The target is a CDC48 N-terminal subdomain domain-containing protein from the TACK group.

Target sequence, possibly a single domain of the protein: MFDPISFIVGLPIKESKEKRSITLDSYAMTLLGVKEGDVVYATKGERFGILYSPEIELRVIGALPQDKGKKIVRLTSDVEEFRPGDTILVYTKS

Starting nanobody, numbered sequentially along the chain: QVQLQESGGGLVQAGGSLRLSCAKSGRIFKVVIMGWFRQAPGKEREFVAAIYWDIGDTNYADSVKGRFTILRDKGMNTAYLQMNSLEPEDTAVYYCAALLWNRSLRPFIAFWGQGTQVTVSS

A model of the two together, with the target as the first chain:
């Protein structure tokens, strides 16, 4: 069972065929125990249930070269629940 | 049992400073986020500040930006709220909150302190 990880949301992935997807680098995938094509969940947690953000399901794709080694993730443009600059928790439900 | 122990509240003159502390103790749960909310009489509880435990990223309510700083000590499982340039409008009960993770339980669990009074006199 793997711990959740915080990331900052970057600008969306341009012109992707992928839907409802999140970029993770190989280090993040290892810490979460996932690989490309696996499912993760994401939520904004800093409101502690008072202003609860929805939990959403996302498919893992590989990080862009410029993002590797950073605490930045990118979402496909169809993900409207979060915005660039948001901090999100990413986790699994095994 | 998980417990959040708040300290540092009190009475202070406008322009003064206070530092709140919130320490998590008890059974094994991993801290994911710690933060503060506050509630003045007759008002809804409002967000003040939070810190994401792993990366140290912080978020603040607009009303406190530049005056309040949230800090963490991961070794002590303790968050601090440094409150500077206090104004009478900052008078409230301040509640520590922790978002906790238990590898065996889903989803995240929110725990709340009992609150500490901060009173800023003019």

All structures and effects described here came from computation, and none from experiment.

The first variant changed Asn102 to Asp, at a CDR3 position that made no steady contact with the target. Predicted binding was essentially unchanged. The aspartate found no partner either, which probably explains why the added charge mattered so little. The starting design remained the baseline.

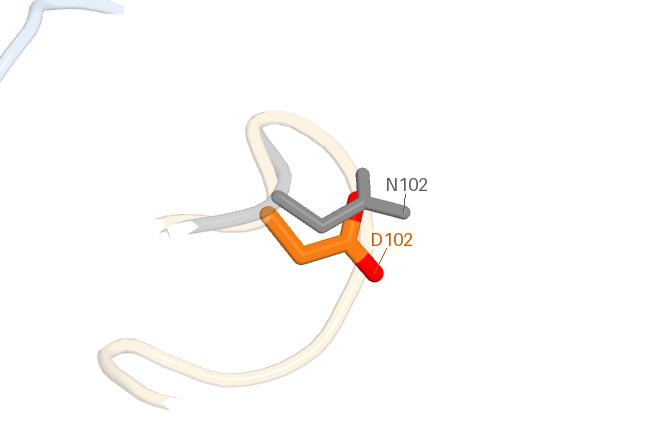
Asn102 to Asp, with the old side chain gray and the new one orange; no target residue, otherwise shown in blue, is close enough to appear. Only one of the repeated predictions is pictured each time, with dashes for its possible hydrogen bonds; the discussion ignores those that don't recur across predictions.

The next variant combined Ile28 to Gly and Val32 to Ala in CDR1 with Leu105 to Thr in CDR3. Of these, only Val32 had steady contacts, with the target's Pro4 and Leu89. The set was predicted to diminish binding. Ala32 kept Leu89 but no longer reached Pro4, and the binder's Trp101 traded the target's Tyr91 for Phe2. Thinner hydrophobic packing may have contributed, though the replacements were not separated.

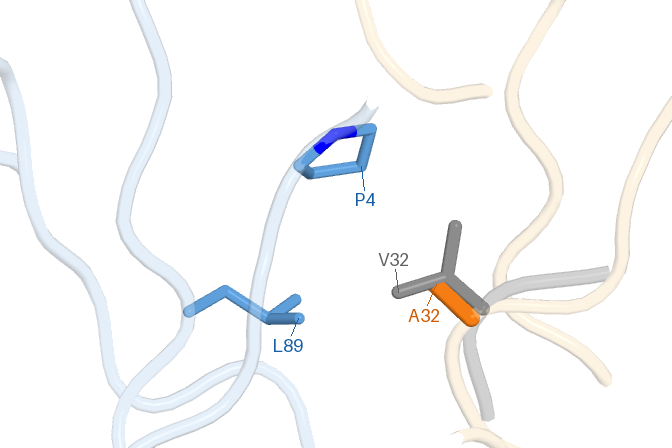
Val32 to Ala, beside the target's Pro4 and Leu89.

Three CDR3 replacements followed: Ala97 to Leu, Ala98 to Ile and Arg103 to Phe. Ala97 had rested against the target's Phe48, which Ala98 only grazed, while Arg103 touched Met1 and formed a salt bridge with Asp3. This variant was predicted to diminish binding severely. It gave no reliable model of the complex, so crowding near Phe48 by the larger side chains was only a possible explanation.

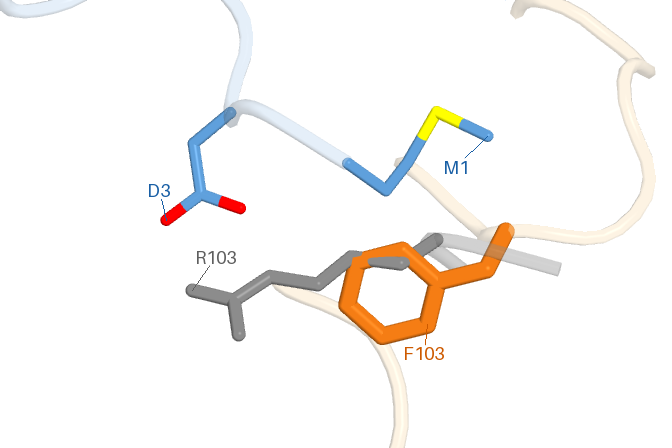
Arg103 to Phe near the target's Met1 and Asp3, with the variant overlaid on the earlier pose.

In CDR2, Ile55 to Met altered a residue lying against the target's Ser6 and Lys71. The calculations predicted that it would greatly diminish binding. Methionine touched the same residues, so the contacts did not explain the loss. Perhaps the stiffer, β-branched isoleucine held the loop in shape better.

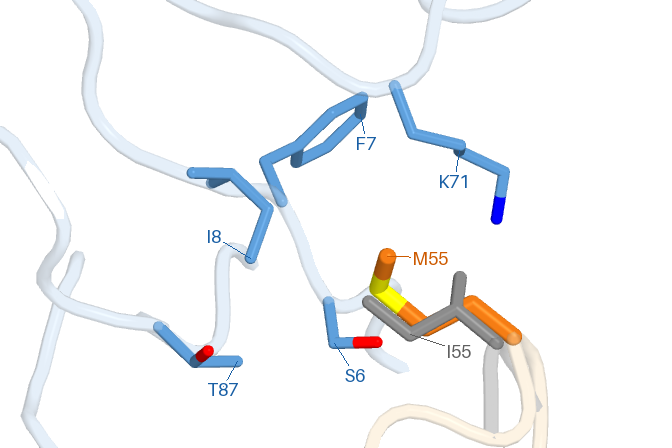
Ile55 to Met, among the target's Ser6, Ile8 and Lys71.

Asn102 to Asp and Leu105 to Thr were then combined with Ala110 to Thr, all in CDR3. Only Ala110 had been in steady contact with the target, at Phe48. Together they were predicted to boost binding, and this variant became the baseline. Thr110 kept the Phe48 contact and added a hydrogen bond to its backbone, while the binder's Asp57 gained the target's Ile8. Asp102 and Thr105 had no steady partners. Threonine, offering both a methyl group and a hydroxyl, plausibly suited position 110, but it was not tested alone.

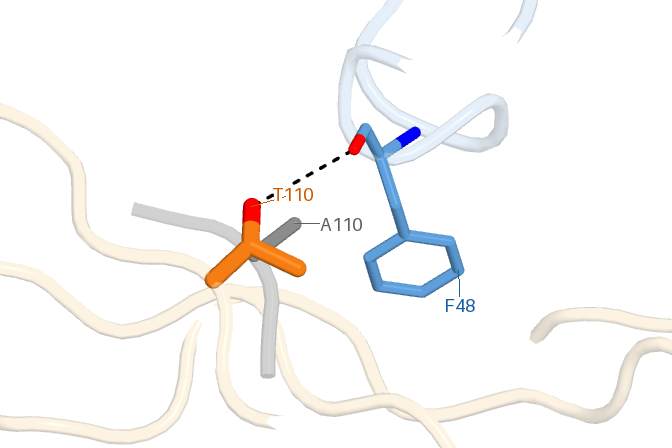
Ala110 to Thr, next to the target's Phe48.

Phe108 to Ile replaced a CDR3 ring that lay across the target's Pro4, Leu89 and Tyr91. It was predicted to diminish binding sharply. Isoleucine retained only Tyr91. The binder's Val32 also lost Pro4, and its framework Phe37 lost Arg47 and Ile50, although its Asn59 gained a hydrogen bond to Glu46. The shorter side chain apparently could not span this hydrophobic patch.

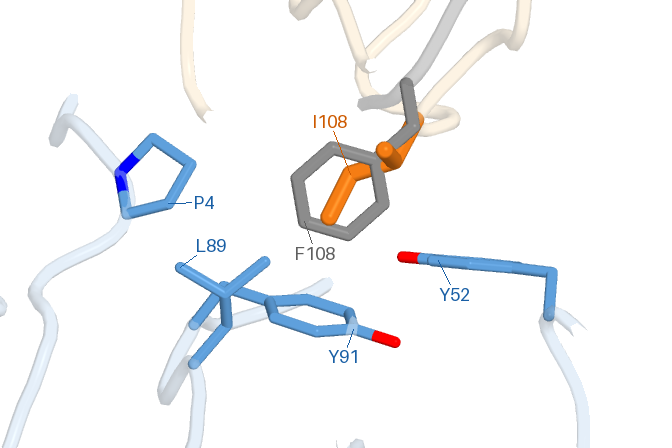
Phe108 to Ile, with the target's Pro4, Leu89 and Tyr91.

Arg103 to Gly removed the side chain that lay along the target's Met1 and Asp3 and paired with the latter's charge. The prediction was for greatly diminished binding. Glycine merely brushed Met1, and other contacts disappeared, including that of the binder's Trp101 with the target's Tyr91. Beyond deleting a side chain, glycine frees the backbone, so it may have loosened CDR3.

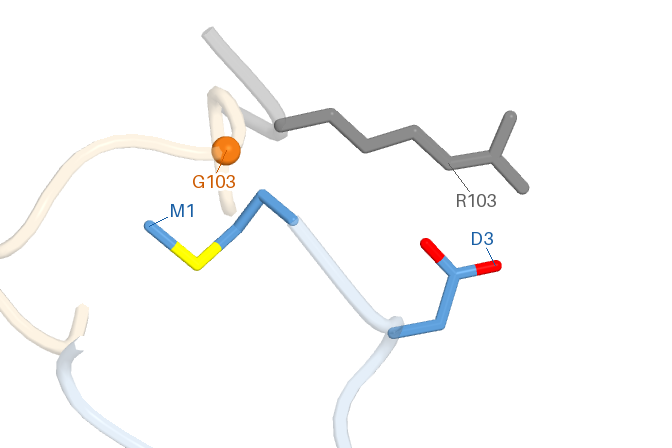
Arg103 to Gly, beside the target's Met1 and Asp3.

Another variant joined Gly35 to His in CDR1 with Ala97 to Val and Phe108 to Ile. Gly35 had skimmed the target's Phe48, Ala97 had rested on it, and Phe108 had covered Pro4, Leu89 and Tyr91. Binding was predicted to be much diminished. His35 hydrogen-bonded to the backbone of the target's Glu46, but Val97 had no steady contact, Ile108 again held only Tyr91, and the binder's Ile33 lost Glu46 and Phe48. Ile108 had been costly by itself and could have accounted for much of this.

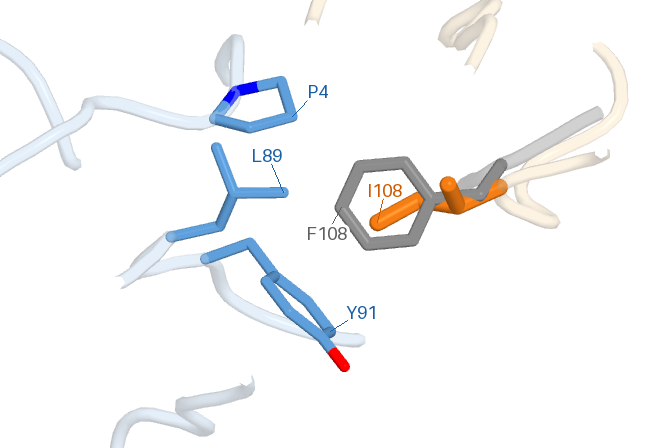
Phe108 to Ile in the combined variant, near the target's Pro4, Leu89 and Tyr91.

Ala50 to Tyr, Tyr52 to Leu and Asp54 to Pro came together in CDR2. Ala50 had touched the target's Glu46, and Asp54 had hydrogen-bonded to the side chain and backbone of Ser6. Tyr52 had lain against Glu46, Thr87 and Leu89, with hydrogen bonds to Glu46 and the backbones of Gly45 and Thr87. The combination was predicted to diminish binding drastically. No dependable pose emerged, perhaps because leucine and proline could not supply those hydrogen bonds.

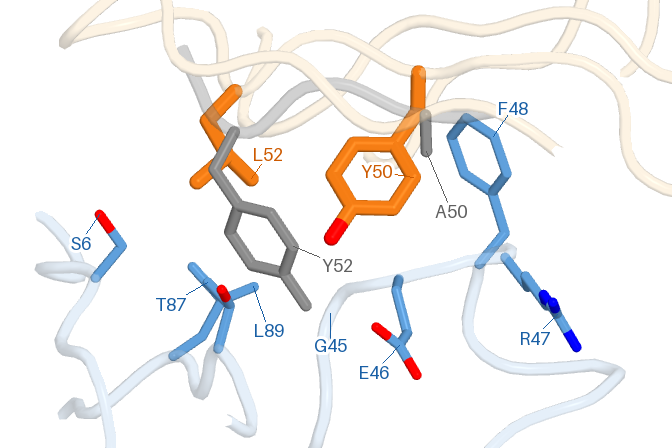
Tyr52 to Leu and Ala50 to Tyr, with the target's Gly45, Glu46, Thr87 and Leu89.

Ala97 to Phe put a ring where a methyl group had met the target's Phe48. This was predicted to diminish binding. Phe97 made no steady contact, the binder's Ile33 lost Phe48, and its framework Trp112 lost the target's Ile50. As with valine, a larger residue gave less contact, suggesting that alanine left Phe48 room to settle against the binder.

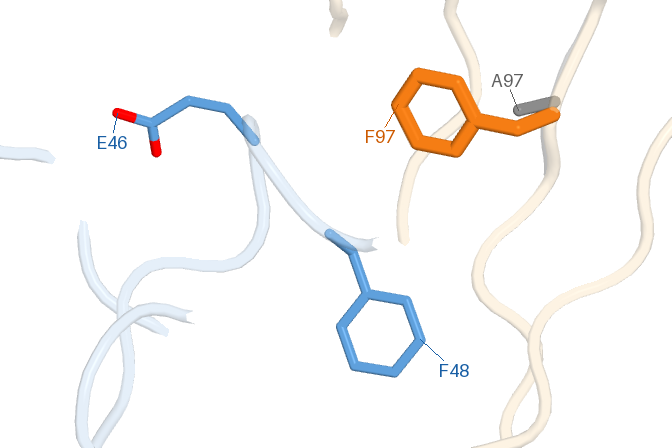
Ala97 to Phe, near the target's Glu46 and Phe48.

Tyr52 to Ser shortened the CDR2 residue that had engaged the target's Gly45, Glu46, Thr87 and Leu89. By prediction, it diminished binding heavily. Serine only grazed the target's Ser6, and the binder's Ile33 and Phe47 both lost Glu46. A hydroxyl alone was evidently insufficient, probably because the ring both packed against the target and carried that group to its partners.

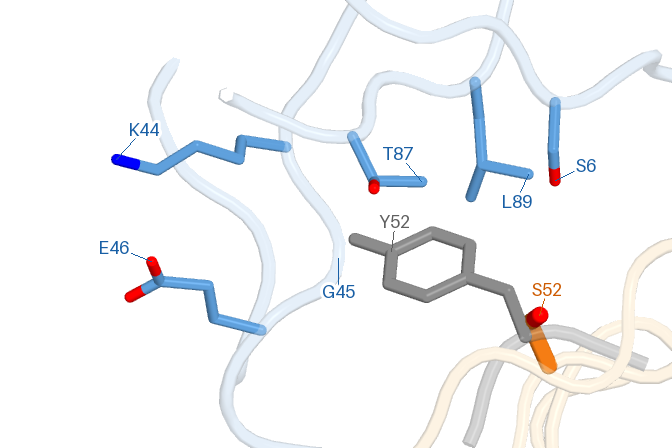
Tyr52 to Ser, with the target's Ser6, Gly45, Glu46, Thr87 and Leu89.

Tyr52 to Phe was next tried with Asp54 to Tyr and Thr110 to Arg. The original residues had all made hydrogen bonds to the target: Tyr52 to Gly45, Glu46 and Thr87, Asp54 to Ser6, and Thr110 to Phe48. The changes were predicted to diminish binding greatly. The variant could not be placed on the target with confidence. Disturbing several polar anchors at once was a plausible cause, but none could be singled out.

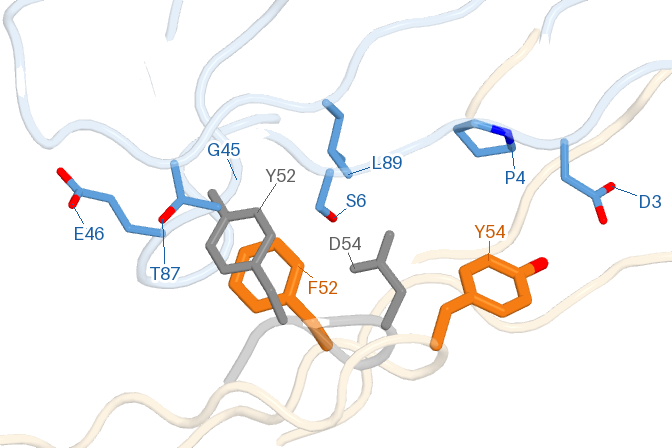
Tyr52 to Phe and Asp54 to Tyr, near the target's Ser6, Glu46 and Thr87.

Tyr52 to Leu was also made alone, at the position that bridged the target's Gly45 and Glu46 to Thr87 and Leu89. It was predicted to diminish binding severely, and again no trustworthy complex emerged. This replacement was therefore enough to reproduce the earlier CDR2 result. Leucine offered hydrophobic surface, but presumably lacked the necessary reach and hydrogen bonding.

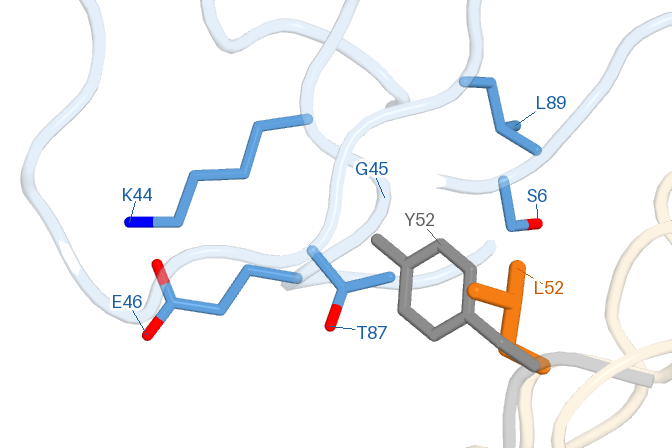
Tyr52 to Leu, among the target's Gly45, Glu46, Thr87 and Leu89.

A further variant carried Tyr52 to Phe, Ile55 to Thr and Thr110 to Asn. Tyr52 had held its network around the target's Glu46 and Thr87, Ile55 had touched Ser6, Ile8 and Lys71, and Thr110 had bonded to the Phe48 backbone. Greatly diminished binding was predicted. Phe52 still lay against Gly45, Thr87 and Leu89 but made no hydrogen bonds, Thr55 only brushed Ser6 and Lys71, and Asn110 shifted to the target's Gly49. The result was consistent with a role for the tyrosine hydroxyl, without isolating it.

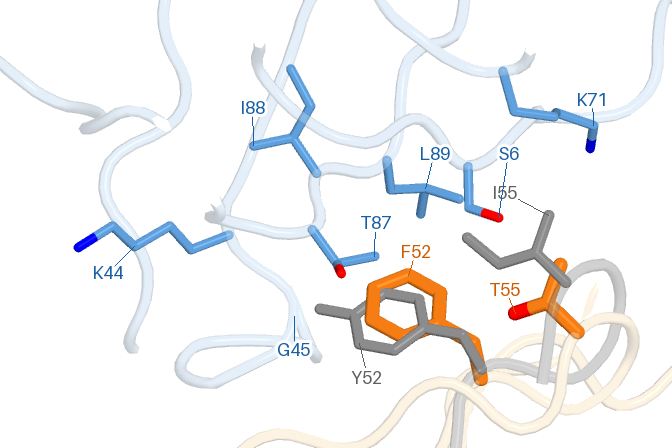
Tyr52 to Phe and Ile55 to Thr, with the target's Ser6, Gly45, Lys71, Thr87 and Leu89.

Asp54 to Leu, Trp101 to Phe and Arg103 to Lys all involved the target's N-terminal stretch. Asp54 had bonded to Ser6, and Arg103 had touched Met1 and paired with Asp3. Trp101 had contacted Asp3, Pro4 and Tyr91 and hydrogen-bonded to the Phe2 backbone. The trio was predicted to diminish binding substantially. Leu54 lost Ser6, Phe101 kept only Pro4 and Tyr91, and Lys103 kept only Met1. A new salt bridge from the binder's Asp57 to the target's Lys71 apparently did not offset the lost polar contacts.

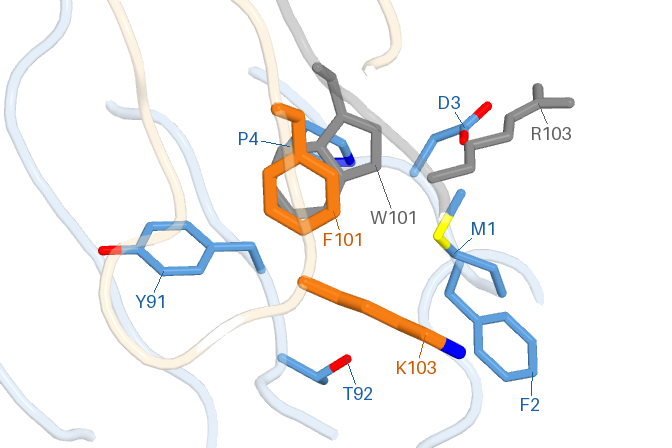
Trp101 to Phe and Arg103 to Lys, beside the target's Met1, Phe2, Asp3, Pro4 and Tyr91.

Arg103 to Ser returned to the residue that touched the target's Met1 and formed a salt bridge with Asp3. Predicted binding stayed about level, and the baseline was kept. Serine made only glancing contact with either residue, so the salt bridge appeared dispensable. The earlier glycine penalty thus more likely reflected backbone flexibility than the missing charge.

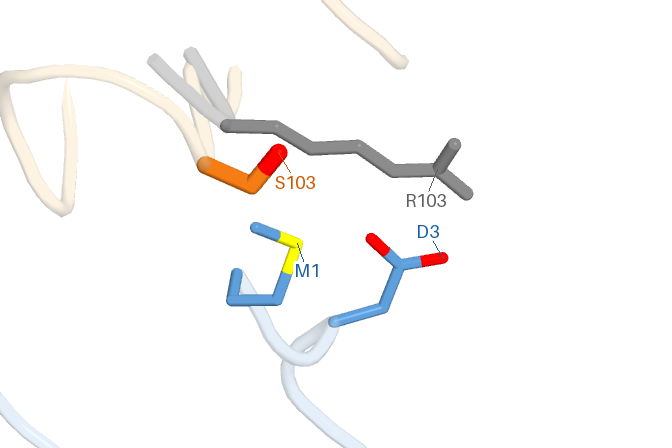
Arg103 to Ser, near the target's Met1 and Asp3.

Lys30 to Val and Val32 to Pro in CDR1 were combined with Asp57 to Leu in CDR2. Lys30 had paired with the target's Asp3, Val32 had touched Pro4 and Leu89, and Asp57 had contacted Ile8 and hydrogen-bonded to Thr87. These replacements were predicted to diminish binding steeply. No credible pose was obtained. Lost polar contacts or a proline-distorted CDR1 could each have been responsible.

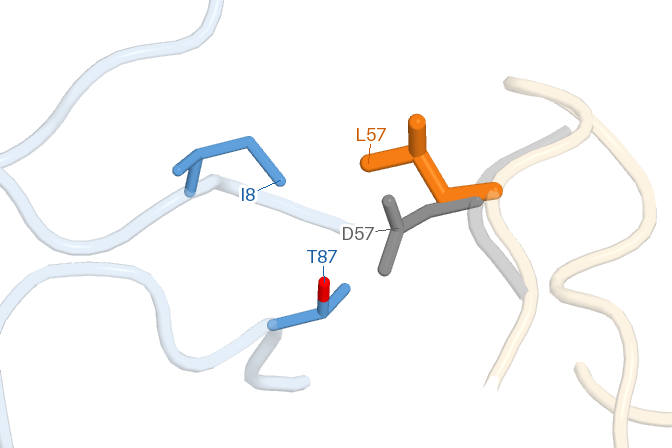
Asp57 to Leu near the target's Ile8 and Thr87, with the variant overlaid on the earlier pose.

Pro107 to Arg changed a CDR3 residue with no steady target contact. It was predicted to boost binding and was carried forward as the new baseline. Arg107 had no steady partner either, but the binder's Asn59 gained a hydrogen bond to the target's Glu46, while its Val32 lost Pro4. The contacts offered no direct explanation; removing the proline may have let CDR3 settle differently.

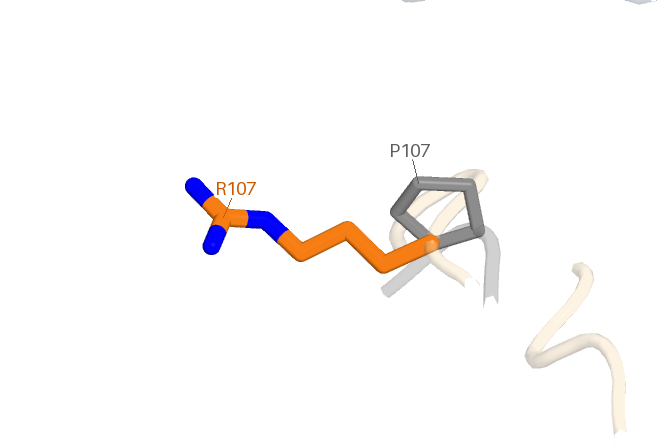
Pro107 to Arg, with no target residue near enough to be drawn.

Phe108 to Tyr added a hydroxyl to the ring covering the target's Pro4, Leu89 and Tyr91. The addition was predicted to diminish binding greatly. Tyr108 kept Pro4 and Leu89 but lost Tyr91, and the binder's Leu99 lost the target's Gly45. Taken with the isoleucine result, this suggested a snug hydrophobic site that needed a ring but had little room for a polar tip.

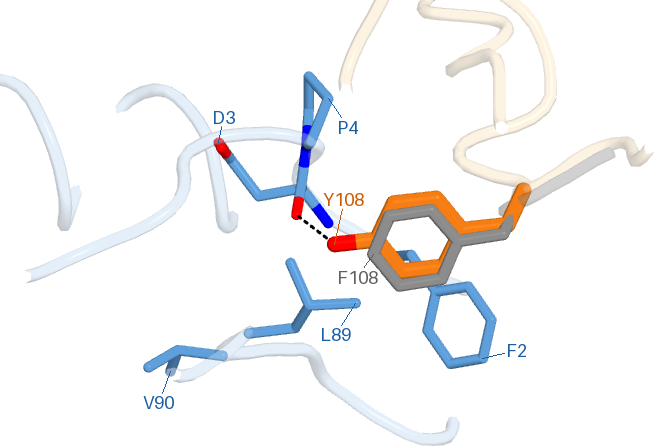
Phe108 to Tyr near the target's Pro4 and Leu89, with the previous binder overlaid on the new pose.

The best design carried Asn102 to Asp, Leu105 to Thr, Pro107 to Arg and Ala110 to Thr. It was predicted to bind far better than the starting nanobody, with a confidently modelled interface. In that model, the binder's Arg106 reached the target's Phe2, Lys93 and Ser94 and hydrogen-bonded to Thr92. Thr110 still touched Phe48, although its hydrogen bond was no longer seen.

Final sequence: QVQLQESGGGLVQAGGSLRLSCAKSGRIFKVVIMGWFRQAPGKEREFVAAIYWDIGDTNYADSVKGRFTILRDKGMNTAYLQMNSLEPEDTAVYYCAALLWDRSTRRFITFWGQGTQVTVSS

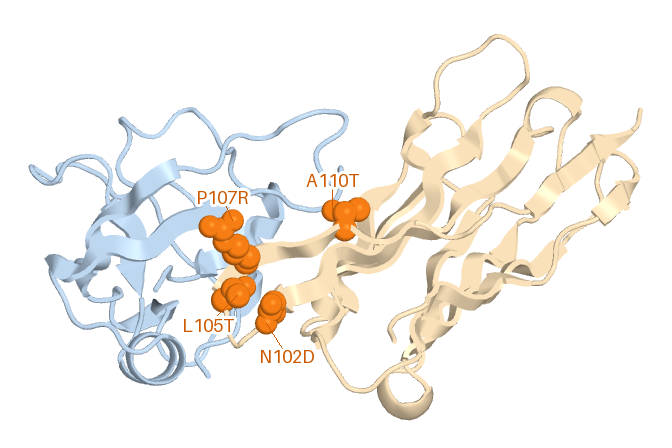
The final complex, with the target pale blue, the binder pale orange and the side chains that differ from the start as orange spheres.

Overall, the predictions favored a binder that kept Tyr52, whose ring and hydroxyl engaged the target's Gly45, Glu46, Thr87 and Leu89, and Phe108, whose nonpolar ring spanned Pro4, Leu89 and Tyr91. They also favored isoleucine at binder position 55, against Ser6 and Lys71, and a small alanine at 97, where the target's Phe48 nestled among the binder's Ile33, Phe37, Leu99 and Thr110. The binder's Lys30, Asp54, Asp57 and Trp101 looked worth retaining for their contacts with Asp3, Ser6, Thr87 and the hydrophobic patch, respectively, though they were changed only in combinations.

The predicted gains came from CDR3, with arginine at 107 and a set including threonine at 110, while position 102 tolerated aspartate and 103 tolerated serine. The changes to avoid, on these predictions, were loss of the tyrosine at 52, a smaller or more polar residue at 108, bulk at 97, methionine at 55 and glycine at 103.